The target is a heavy-metal-associated domain-containing protein from Eubacteriales.

Target sequence: MKRILKVHGMKCEGCSEAIEKALEKFDEIDVVTANFASGHVDIESKEEFDLAKAKKAIEDLGYEVEDYEGVE

Starting minibinder sequence: SEARRQRIKQLQRELKSDFRGLARKFGLSRHATEIGIEYIRKIMSSAPKGDKRGVLNYFRLFRETVSLYMNGEARRELRRILDKFRRKLIEVLN

The two are predicted to dock like this:
Amino acid sequence: MKRILKVHGMKCEGCSEAIEKALEKFDEIDVVTANFASGHVDIESKEEFDLAKAKKAIEDLGYEVEDYEGVE
Amino acid sequence: SEARRQRIKQLQRELKSDFRGLARKFGLSRHATEIGIEYIRKIMSSAPKGDKRGVLNYFRLFRETVSLYMNGEARRELRRILDKFRRKLIEVLN
């Protein structure tokens, strides 16, 4: 299951890495890529994964997450 | 298998780390870095499906496309990184 979050405040690769490391802790997530140029965080996960957990983890790092659905 | 799934996830983390290290070392543009990260996503989306042909094609495209933004030293390092992870990933899929 693929979902995209738009994240504000990603200024550099270090920000992208921090977001990816935080999300990689969820066993249900198979692929995560954060791209600071676009502000997109691409998440591929098991269907039972609650996206609110990912949003919370990113917000806890101090970033703002837009509430939208993206499909690629 | 679960063991295979976890090994692929570990290789994803390592490949991303090595490529970002290369990007910082050689000052790759945001655009070139984004292209490489997108190819890593495509590779790692294909691998759990057992799509060896897709994995090999994305490694080739990664090298060909991102090399356009690099000098010879950076290209050699990119080739070394990609050859390493291609071998490891195909081994996991066998």
């Amino acid at each position: 299951m693929k979902r995209i979050l738009k994240v504000h405040g990603m200024k550099c690769e270090g920000c992208s890495e921090a977001i990816e490391k935080a999300l990689e802790k969820f066993d249900e997530i198979d692929v995560v890529t954060a791209n600071f140029a676009s502000g997109h965080v691409d998440i591929e996960s098991k269907e039972e994964f609650d996206l609110a957990k990912a949003k919370k983890a990113i917000e806890d790092l101090g970033y703002e997450v837009e509430d939208y659905e993206g499909v690629e | 298998s679960e063991a295979r799934r976890q090994r692929i996830k570990q290789l994803q983390r390592e490949l991303k780390s090595d490529f970002r290290g290369l990007a910082r070392k050689f000052g790759l543009s945001r655009h070139a870095t984004e292209i490489g990260i997108e190819y890593i996503r495509k590779i790692m989306s294909s691998a759990p499906k057992g799509d060896k042909r897709g994995v090999l094609n994305y490694f080739r495209l990664f090298r060909e496309t991102v090399s356009l933004y690099m000098n010879g030293e950076a290209r050699r390092e990119l080739r070394r990184i990609l050859d390493k992870f291609r071998r490891k990933l195909i081994e996991v899929l066998n």

All structures and binding effects described here are computed, and only experiments could confirm them.

Mutating binder Glu38 to His, in helix 2, is predicted to be strongly damaging relative to the starting design, which serves as the reference. Glu38 lies near the target's Asp42, so removing its negative charge might have eased a repulsion. Yet the mutant has no reliable modelled binding mode, and the contacts do not explain why.

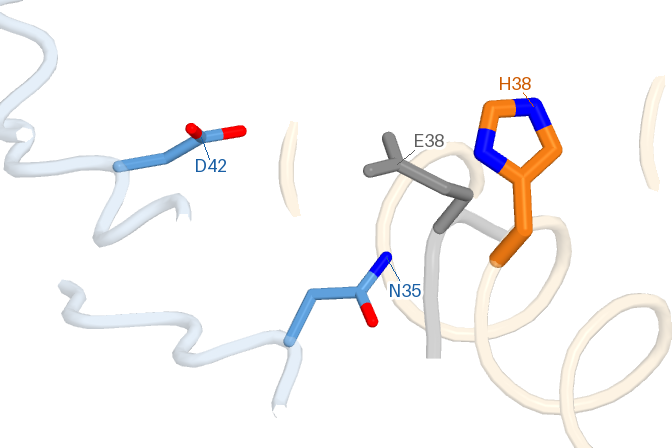
Binder Glu38 to His near target Asn35 and Asp42, with the old side chain in gray, the new one in orange and target residues in blue. Throughout, dashed lines are the polar contacts of just the one model drawn; the discussion ignores those that don't recur across predictions.

Changing the same binder residue another way, Glu38 to Val, is expected to hurt. Valine also removes the charge near target Asp42, and again the binder cannot be placed with confidence. Both replacements favor a helix less than glutamate does, so the cost may lie in the stability of helix 2. The reference keeps Glu38.

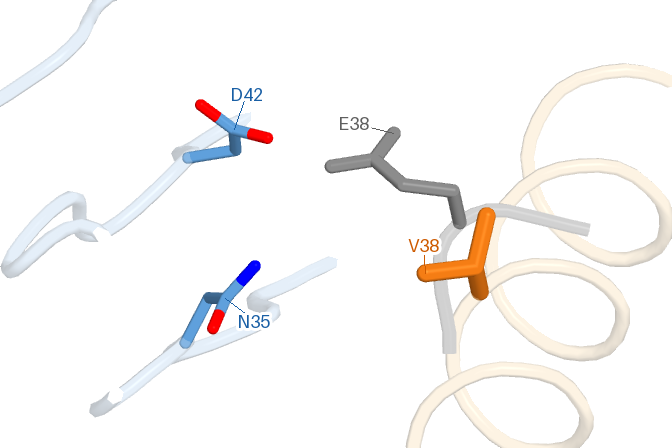
Binder Glu38 to Val, with target Asn35 and Asp42.

With binder Arg13 to His in helix 1 and Ser45 to His in helix 2, predicted affinity falls sharply. In the reference, Arg13 rests against target Glu24 and Ser45 forms a hydrogen bond with target Glu44. The mutant's contacts are too uncertain to read. A mostly neutral histidine may suit an acidic neighbor less well than arginine, but either mutation could be responsible, and neither is kept.

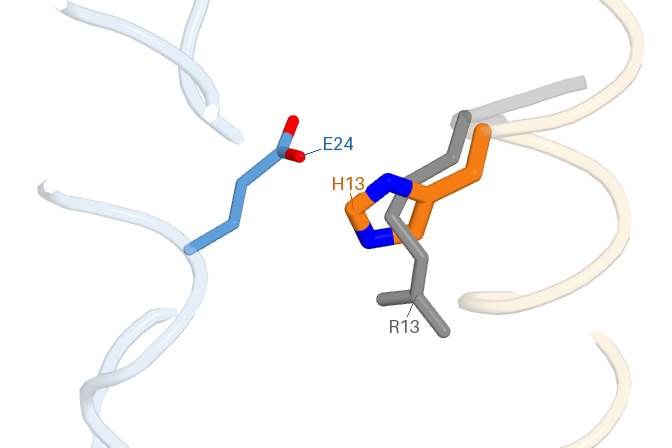
Binder Arg13 to His, beside target Glu24.

Binder Gln12 to Arg, in helix 1, is predicted to be damaging. The glutamine lies against target Val31 and hydrogen bonds to the backbone of Asp30 and Val32 on either side. Its amide can both donate and accept hydrogen bonds, which suits the exposed edge of a strand, whereas the longer arginine side chain only donates. That mismatch may be why the mutant finds no dependable fit. Gln12 stays.

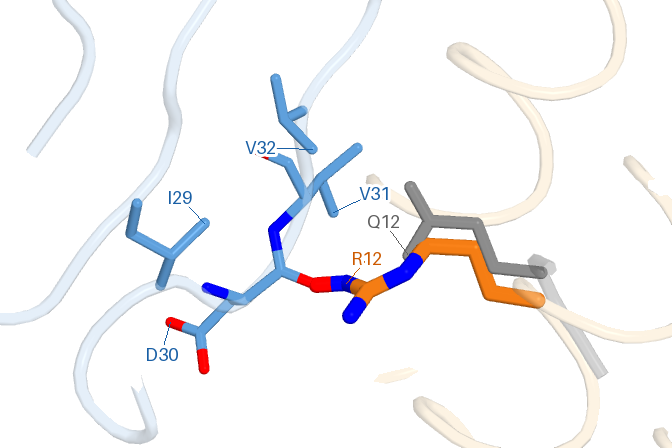
Binder Gln12 to Arg, with target Ile29, Asp30, Val31 and Val32.

A mutant combining binder Arg5 to Gly and Lys9 to Met in helix 1 with Ile37 to Leu in helix 2 is expected to hurt binding badly. Arg5 forms salt bridges with target Asp27 and Asp30, Lys9 forms one with Asp27, and both hydrogen bond to the backbone of the target loop there. Ile37 touches target Thr33. No convincing complex emerges for the mutant, plausibly because the acidic loop loses its positive partners and glycine loosens the helix. The individual effects cannot be separated, and the reference is unchanged.

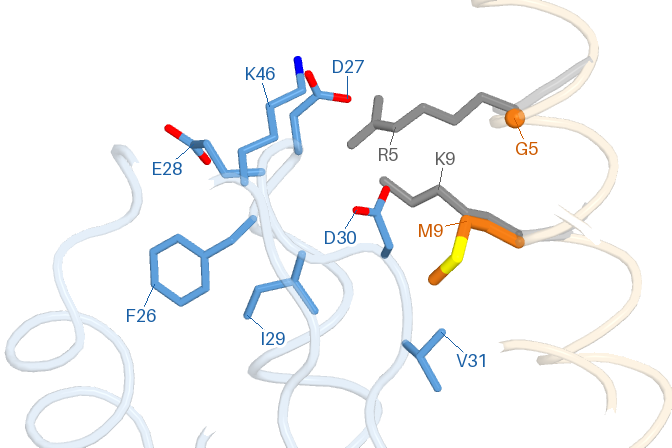
Binder Arg5 to Gly and Lys9 to Met, overlaid on the reference pose, with target residues including Asp27, Ile29 and Asp30.

Binder Glu34 to Gln, in helix 2, is predicted to be highly advantageous. Where glutamate only rests against target Asn35, glutamine hydrogen bonds to it and also touches target Phe36, although binder Ile37 loses its packing against target Thr33. The mutation preserves side-chain size while adding a hydrogen bond donor and removing a negative charge from a binder facing an acidic surface. Either feature could account for the gain. This mutant becomes the reference.

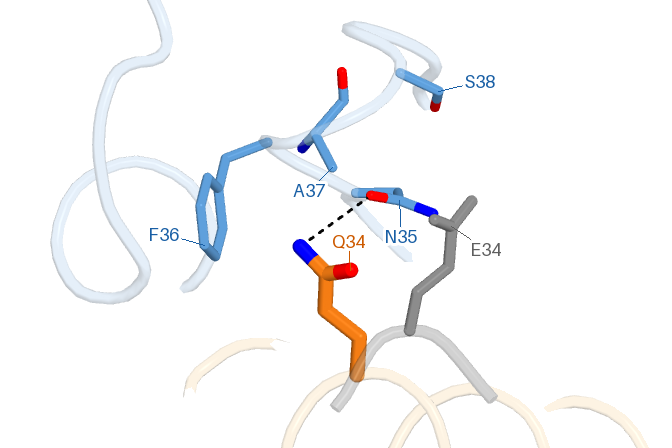
Binder Glu34 to Gln, with target Asn35, Phe36, Ala37 and Ser38.

Predicted affinity rises with binder Ile37 to Met, one turn further along helix 2. In the reference, isoleucine only grazes the target's Glu13, Glu20 and Thr33. Methionine settles against target Thr33, probably because its longer, unbranched chain reaches the strand more easily. The binder's own Thr33 loses its packing against target Glu13, but the balance is favorable and Met37 is carried forward.

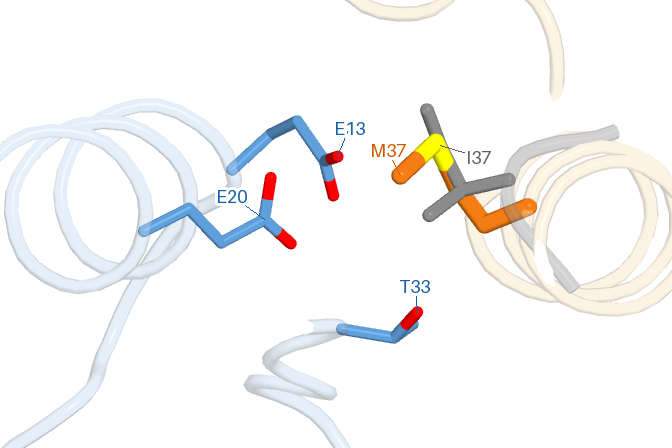
Binder Ile37 to Met, with target Glu13, Glu20 and Thr33.

Binder Thr33 to Tyr, also in helix 2, is expected to hurt considerably. The small threonine makes only glancing contact with target Glu13, and with tyrosine the binder's placement becomes uncertain. There may be too little room for an aromatic ring, since a lightly engaged residue need not have a cavity beside it. The reference retains threonine.

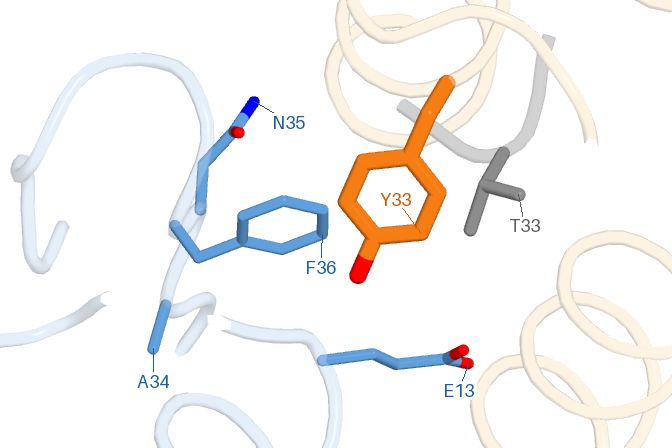
Binder Thr33 to Tyr, with target Glu13, Ala34, Asn35 and Phe36.

Together, binder Arg41 to Phe, Ser45 to Ile and Pro48 to Met, on successive turns of helix 2, are predicted to be advantageous. In the reference, Arg41 touches target Thr33 and Asp42 and forms a salt bridge with Glu44, but sits near the target's positive Lys2. Phe41 spreads across the target's sheet, contacting Lys2, Val31, Thr33, Asp42, Ile43 and Glu44. Ile45 trades serine's hydrogen bond to target Glu44 for packing, and Met48 reaches target Asp30, where proline had no lasting contact.

Elsewhere in this mutant, binder Arg20 gains a hydrogen bond to the backbone of target Ala34, while binder Lys9 stops packing against target Asp30. Broader nonpolar coverage of the sheet is a plausible source of the gain, as is removing a proline from a helix, but no single mutation can be credited. All three enter the reference.

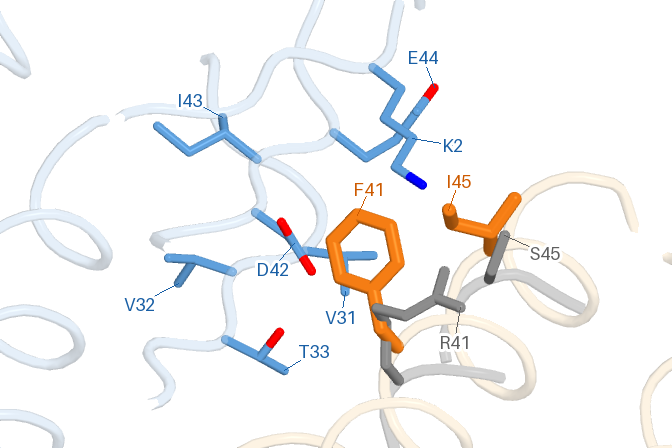
Binder Arg41 to Phe and Ser45 to Ile, with target residues including Lys2, Val31, Thr33, Asp42 and Glu44.

Binder Arg30 to Pro with Phe41 to Arg, both in helix 2, is predicted to be tolerated, with essentially no net change. Proline touches target Phe36 as arginine did. The restored Arg41 contacts target Thr33 and Asp42, covering less of the sheet and returning a positive charge to the vicinity of Lys2, while binder Glu38 again lies near target Asp42. These contacts look poorer and do not explain the even result. Pro30 may offset a loss, or Phe41 may matter less than its footprint suggests. The reference stays as it is.

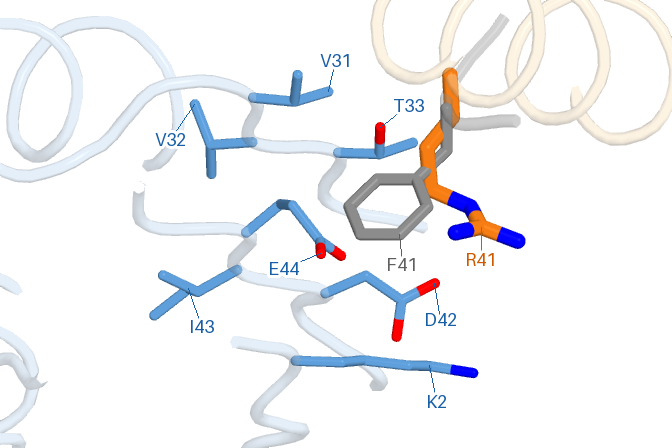
Binder Phe41 to Arg, with target residues including Lys2, Thr33, Asp42 and Glu44.

Pairing binder Arg30 to Ala with Ile45 to Phe, toward opposite ends of helix 2, is expected to help. The partners stay the same: position 30 touches target Phe36, and position 45 touches target Glu44. Alanine may provide enough surface for the target's ring without a long charged chain, or phenylalanine may cover the glutamate better, but the contacts do not settle which. Both mutations join the reference.

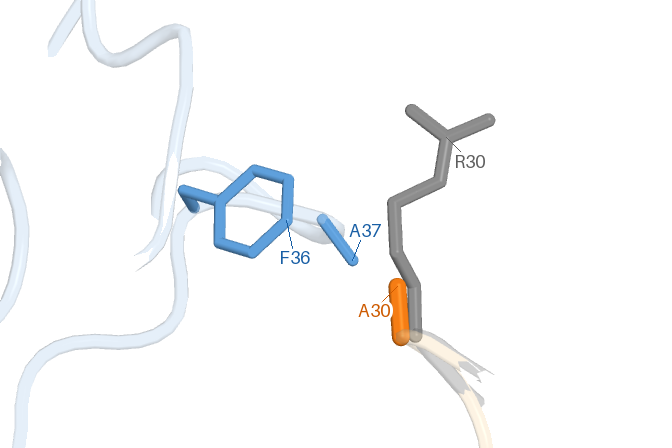
Binder Arg30 to Ala, with target Phe36 and Ala37.

Predicted affinity falls steeply when binder Lys16 to Ile and Arg20 to Met in helix 1 accompany Met37 to Phe in helix 2. Lys16 forms salt bridges with target Glu20 and Glu24, and Arg20 with target Glu13 and Glu20. They also hydrogen bond to the target backbone at Val32 and Ala34, respectively, while Met37 lies against target Thr33. The mutant lacks a well-defined bound arrangement. Nonpolar side chains cannot reproduce that polar network, which is a likely cause, though the ring at position 37 could contribute. None of these mutations is kept.

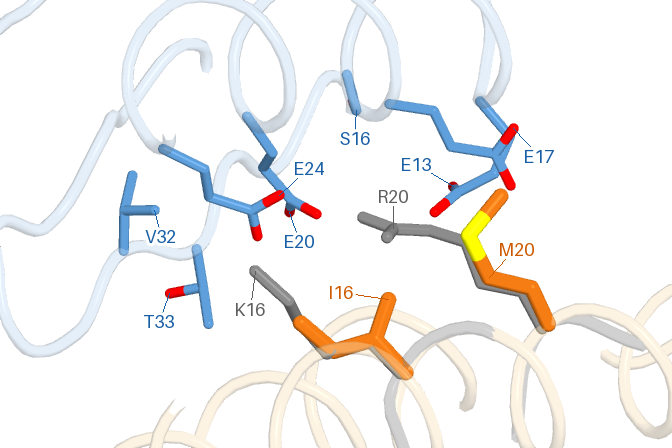
Binder Arg20 to Met and Lys16 to Ile, overlaid on the reference pose, with target residues including Glu13, Glu20, Glu24 and Val32.

Binder Arg5 to Lys, near the start of helix 1, is predicted to be damaging. Arginine bridges target Asp27 and Asp30 and hydrogen bonds to the Asp27 backbone, whereas lysine holds no consistent contact with the target. Binder Lys9 regains its packing against Asp30, but this does not make up the difference. Positive charge alone seems insufficient here, and arginine's reach and broad guanidinium group probably matter. Arg5 remains.

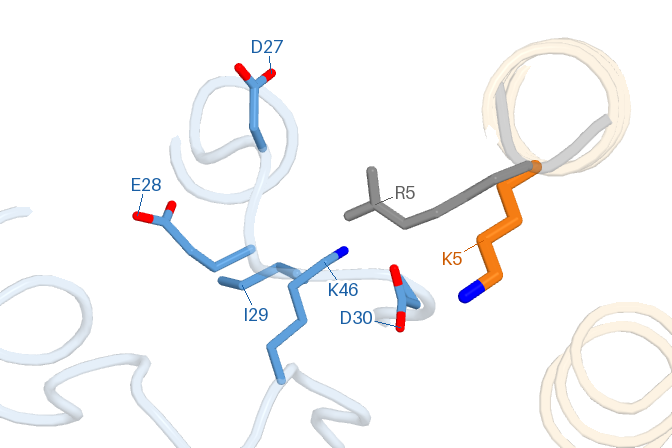
Binder Arg5 to Lys, with target Asp27, Glu28, Ile29, Asp30 and Lys46.

On its own, binder Lys16 to Ala in helix 1 is expected to hurt severely. Alanine can replace neither the salt bridges to target Glu20 and Glu24 nor the hydrogen bond to the Val32 backbone, and the mutant has no trustworthy docked position. This single mutation suggests that Lys16 is an anchor, engaging the target's helix and neighboring strand at once. The reference keeps it.

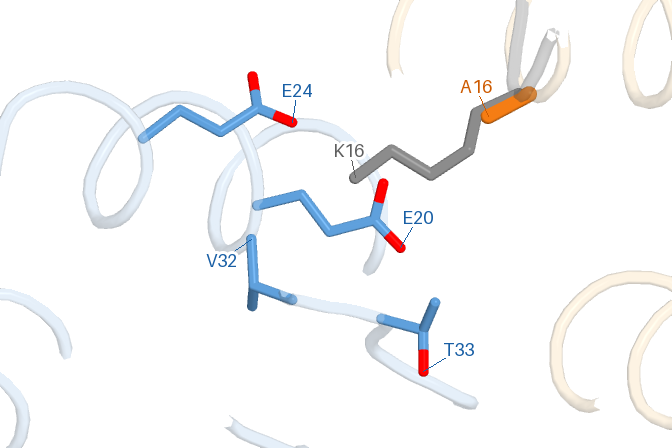
Binder Lys16 to Ala, overlaid on the reference pose, with target Glu20, Glu24, Val32 and Thr33.

The combination of binder Gln12 to Phe and Arg20 to Glu in helix 1 with Phe45 to Tyr in helix 2 is predicted to be very damaging. The mutant's placement is unresolved, so any explanation rests on the reference contacts. Phenylalanine cannot make glutamine's hydrogen bonds to the target backbone at Asp30 and Val32. Glutamate at position 20 would face target Glu13 and Glu20 with a like charge, and tyrosine would add a hydroxyl near target Glu44. The helix 1 mutations seem the likelier causes, though neither is isolated, and all three are dropped.

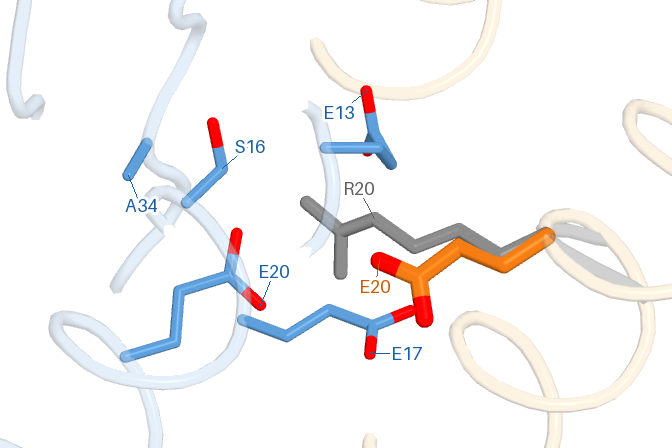
Binder Arg20 to Glu, overlaid on the reference pose, with target Glu13, Ser16, Glu17, Glu20 and Ala34.

With binder Arg13 to Glu in helix 1 and Ala30 to Leu in helix 2, predicted affinity falls a long way. The new glutamate still touches target Glu24, but now sets acid against acid, and binder Lys9 loses its salt bridge to target Asp27. Leucine keeps alanine's contact with target Phe36. Repulsion is the more apparent explanation, although a cost from the bulkier leucine cannot be excluded. The reference is unchanged.

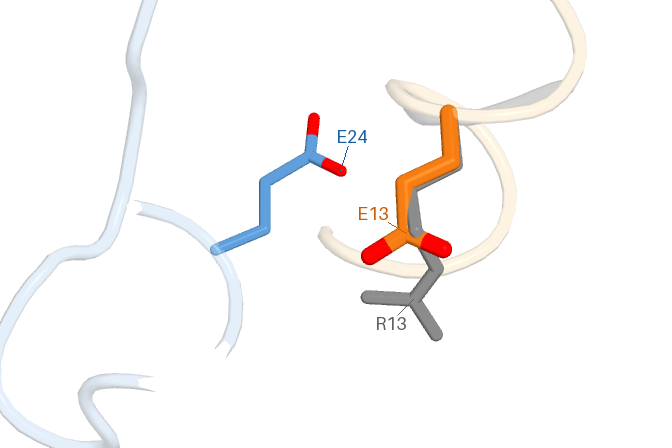
Binder Arg13 to Glu, beside target Glu24.

Binder Met37 to Lys with Phe41 to Arg, both in helix 2, is expected to hurt. Lys37 retains contact with target Thr33 and adds salt bridges to target Glu13 and Glu20, plus a hydrogen bond to the Ala34 backbone. However, binder Arg20 loses its own bond to that backbone, and binder Lys16 no longer packs against target Glu20. Arg41 exchanges the ring's broad footprint for contact with target Val31 and sits near the positive Lys2, while binder Glu38 comes close to target Asp42. Lys37 may be competing for partners that helix 1 already serves, though its effect cannot be separated from that of Arg41. Neither mutation is kept.

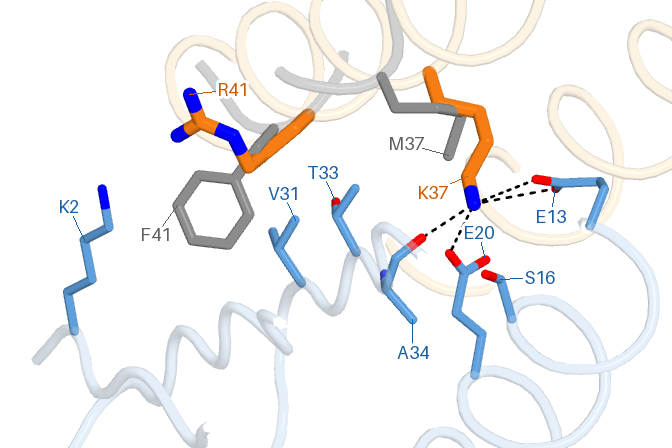
Binder Phe41 to Arg and Met37 to Lys, with target residues including Lys2, Glu13, Glu20, Val31, Thr33 and Ala34.

The best design of the series carries Arg30 to Ala, Glu34 to Gln, Ile37 to Met, Arg41 to Phe, Ser45 to Phe and Pro48 to Met. Its interface is modelled with confidence, and it is predicted to bind far better than the start.

Final minibinder sequence: SEARRQRIKQLQRELKSDFRGLARKFGLSAHATQIGMEYIFKIMFSAMKGDKRGVLNYFRLFRETVSLYMNGEARRELRRILDKFRRKLIEVLN

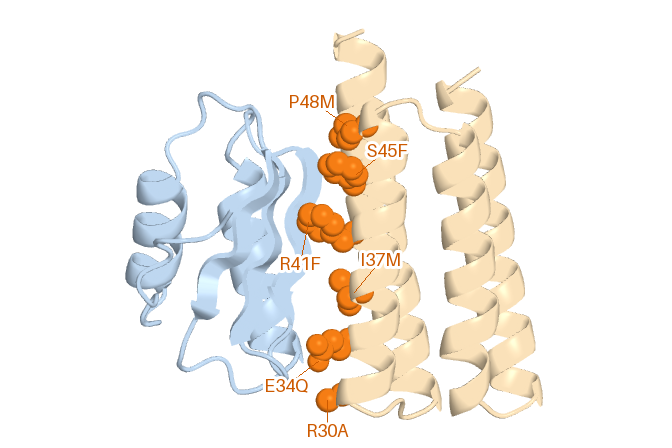
The whole final complex, with the target in pale blue, the binder in pale orange and side chains that differ from the start as orange spheres.

Against this target, the predictions favor a binder with one basic, hydrogen-bonding helix and one largely nonpolar contact helix. On helix 1, Arg5 and Lys9 engage the target's acidic loop around Asp27, and the amide of Gln12 meets the strand backbone. Binder Arg13, Lys16 and Arg20 face the glutamates of the target's helix, with the latter two also bonding to its backbone. Single mutations support Arg5, Gln12 and especially Lys16, while the case for the others rests on contacts and combined mutants.

On helix 2, the predictions favor a neutral amide at position 34 beside target Asn35 and a flexible methionine at 37 against target Thr33. Ala30, Phe41, Phe45 and Met48 supply nonpolar contact with target Phe36 and the sheet, although each is supported only in combination. The changes to avoid are stripping or reversing the positive charges of helix 1, shortening Arg5 to lysine, replacing the amide at 12, putting a bulky ring at binder position 33, and exchanging Glu38 for histidine or valine. Added salt bridges also warrant caution where other binder residues already hold the same target partners.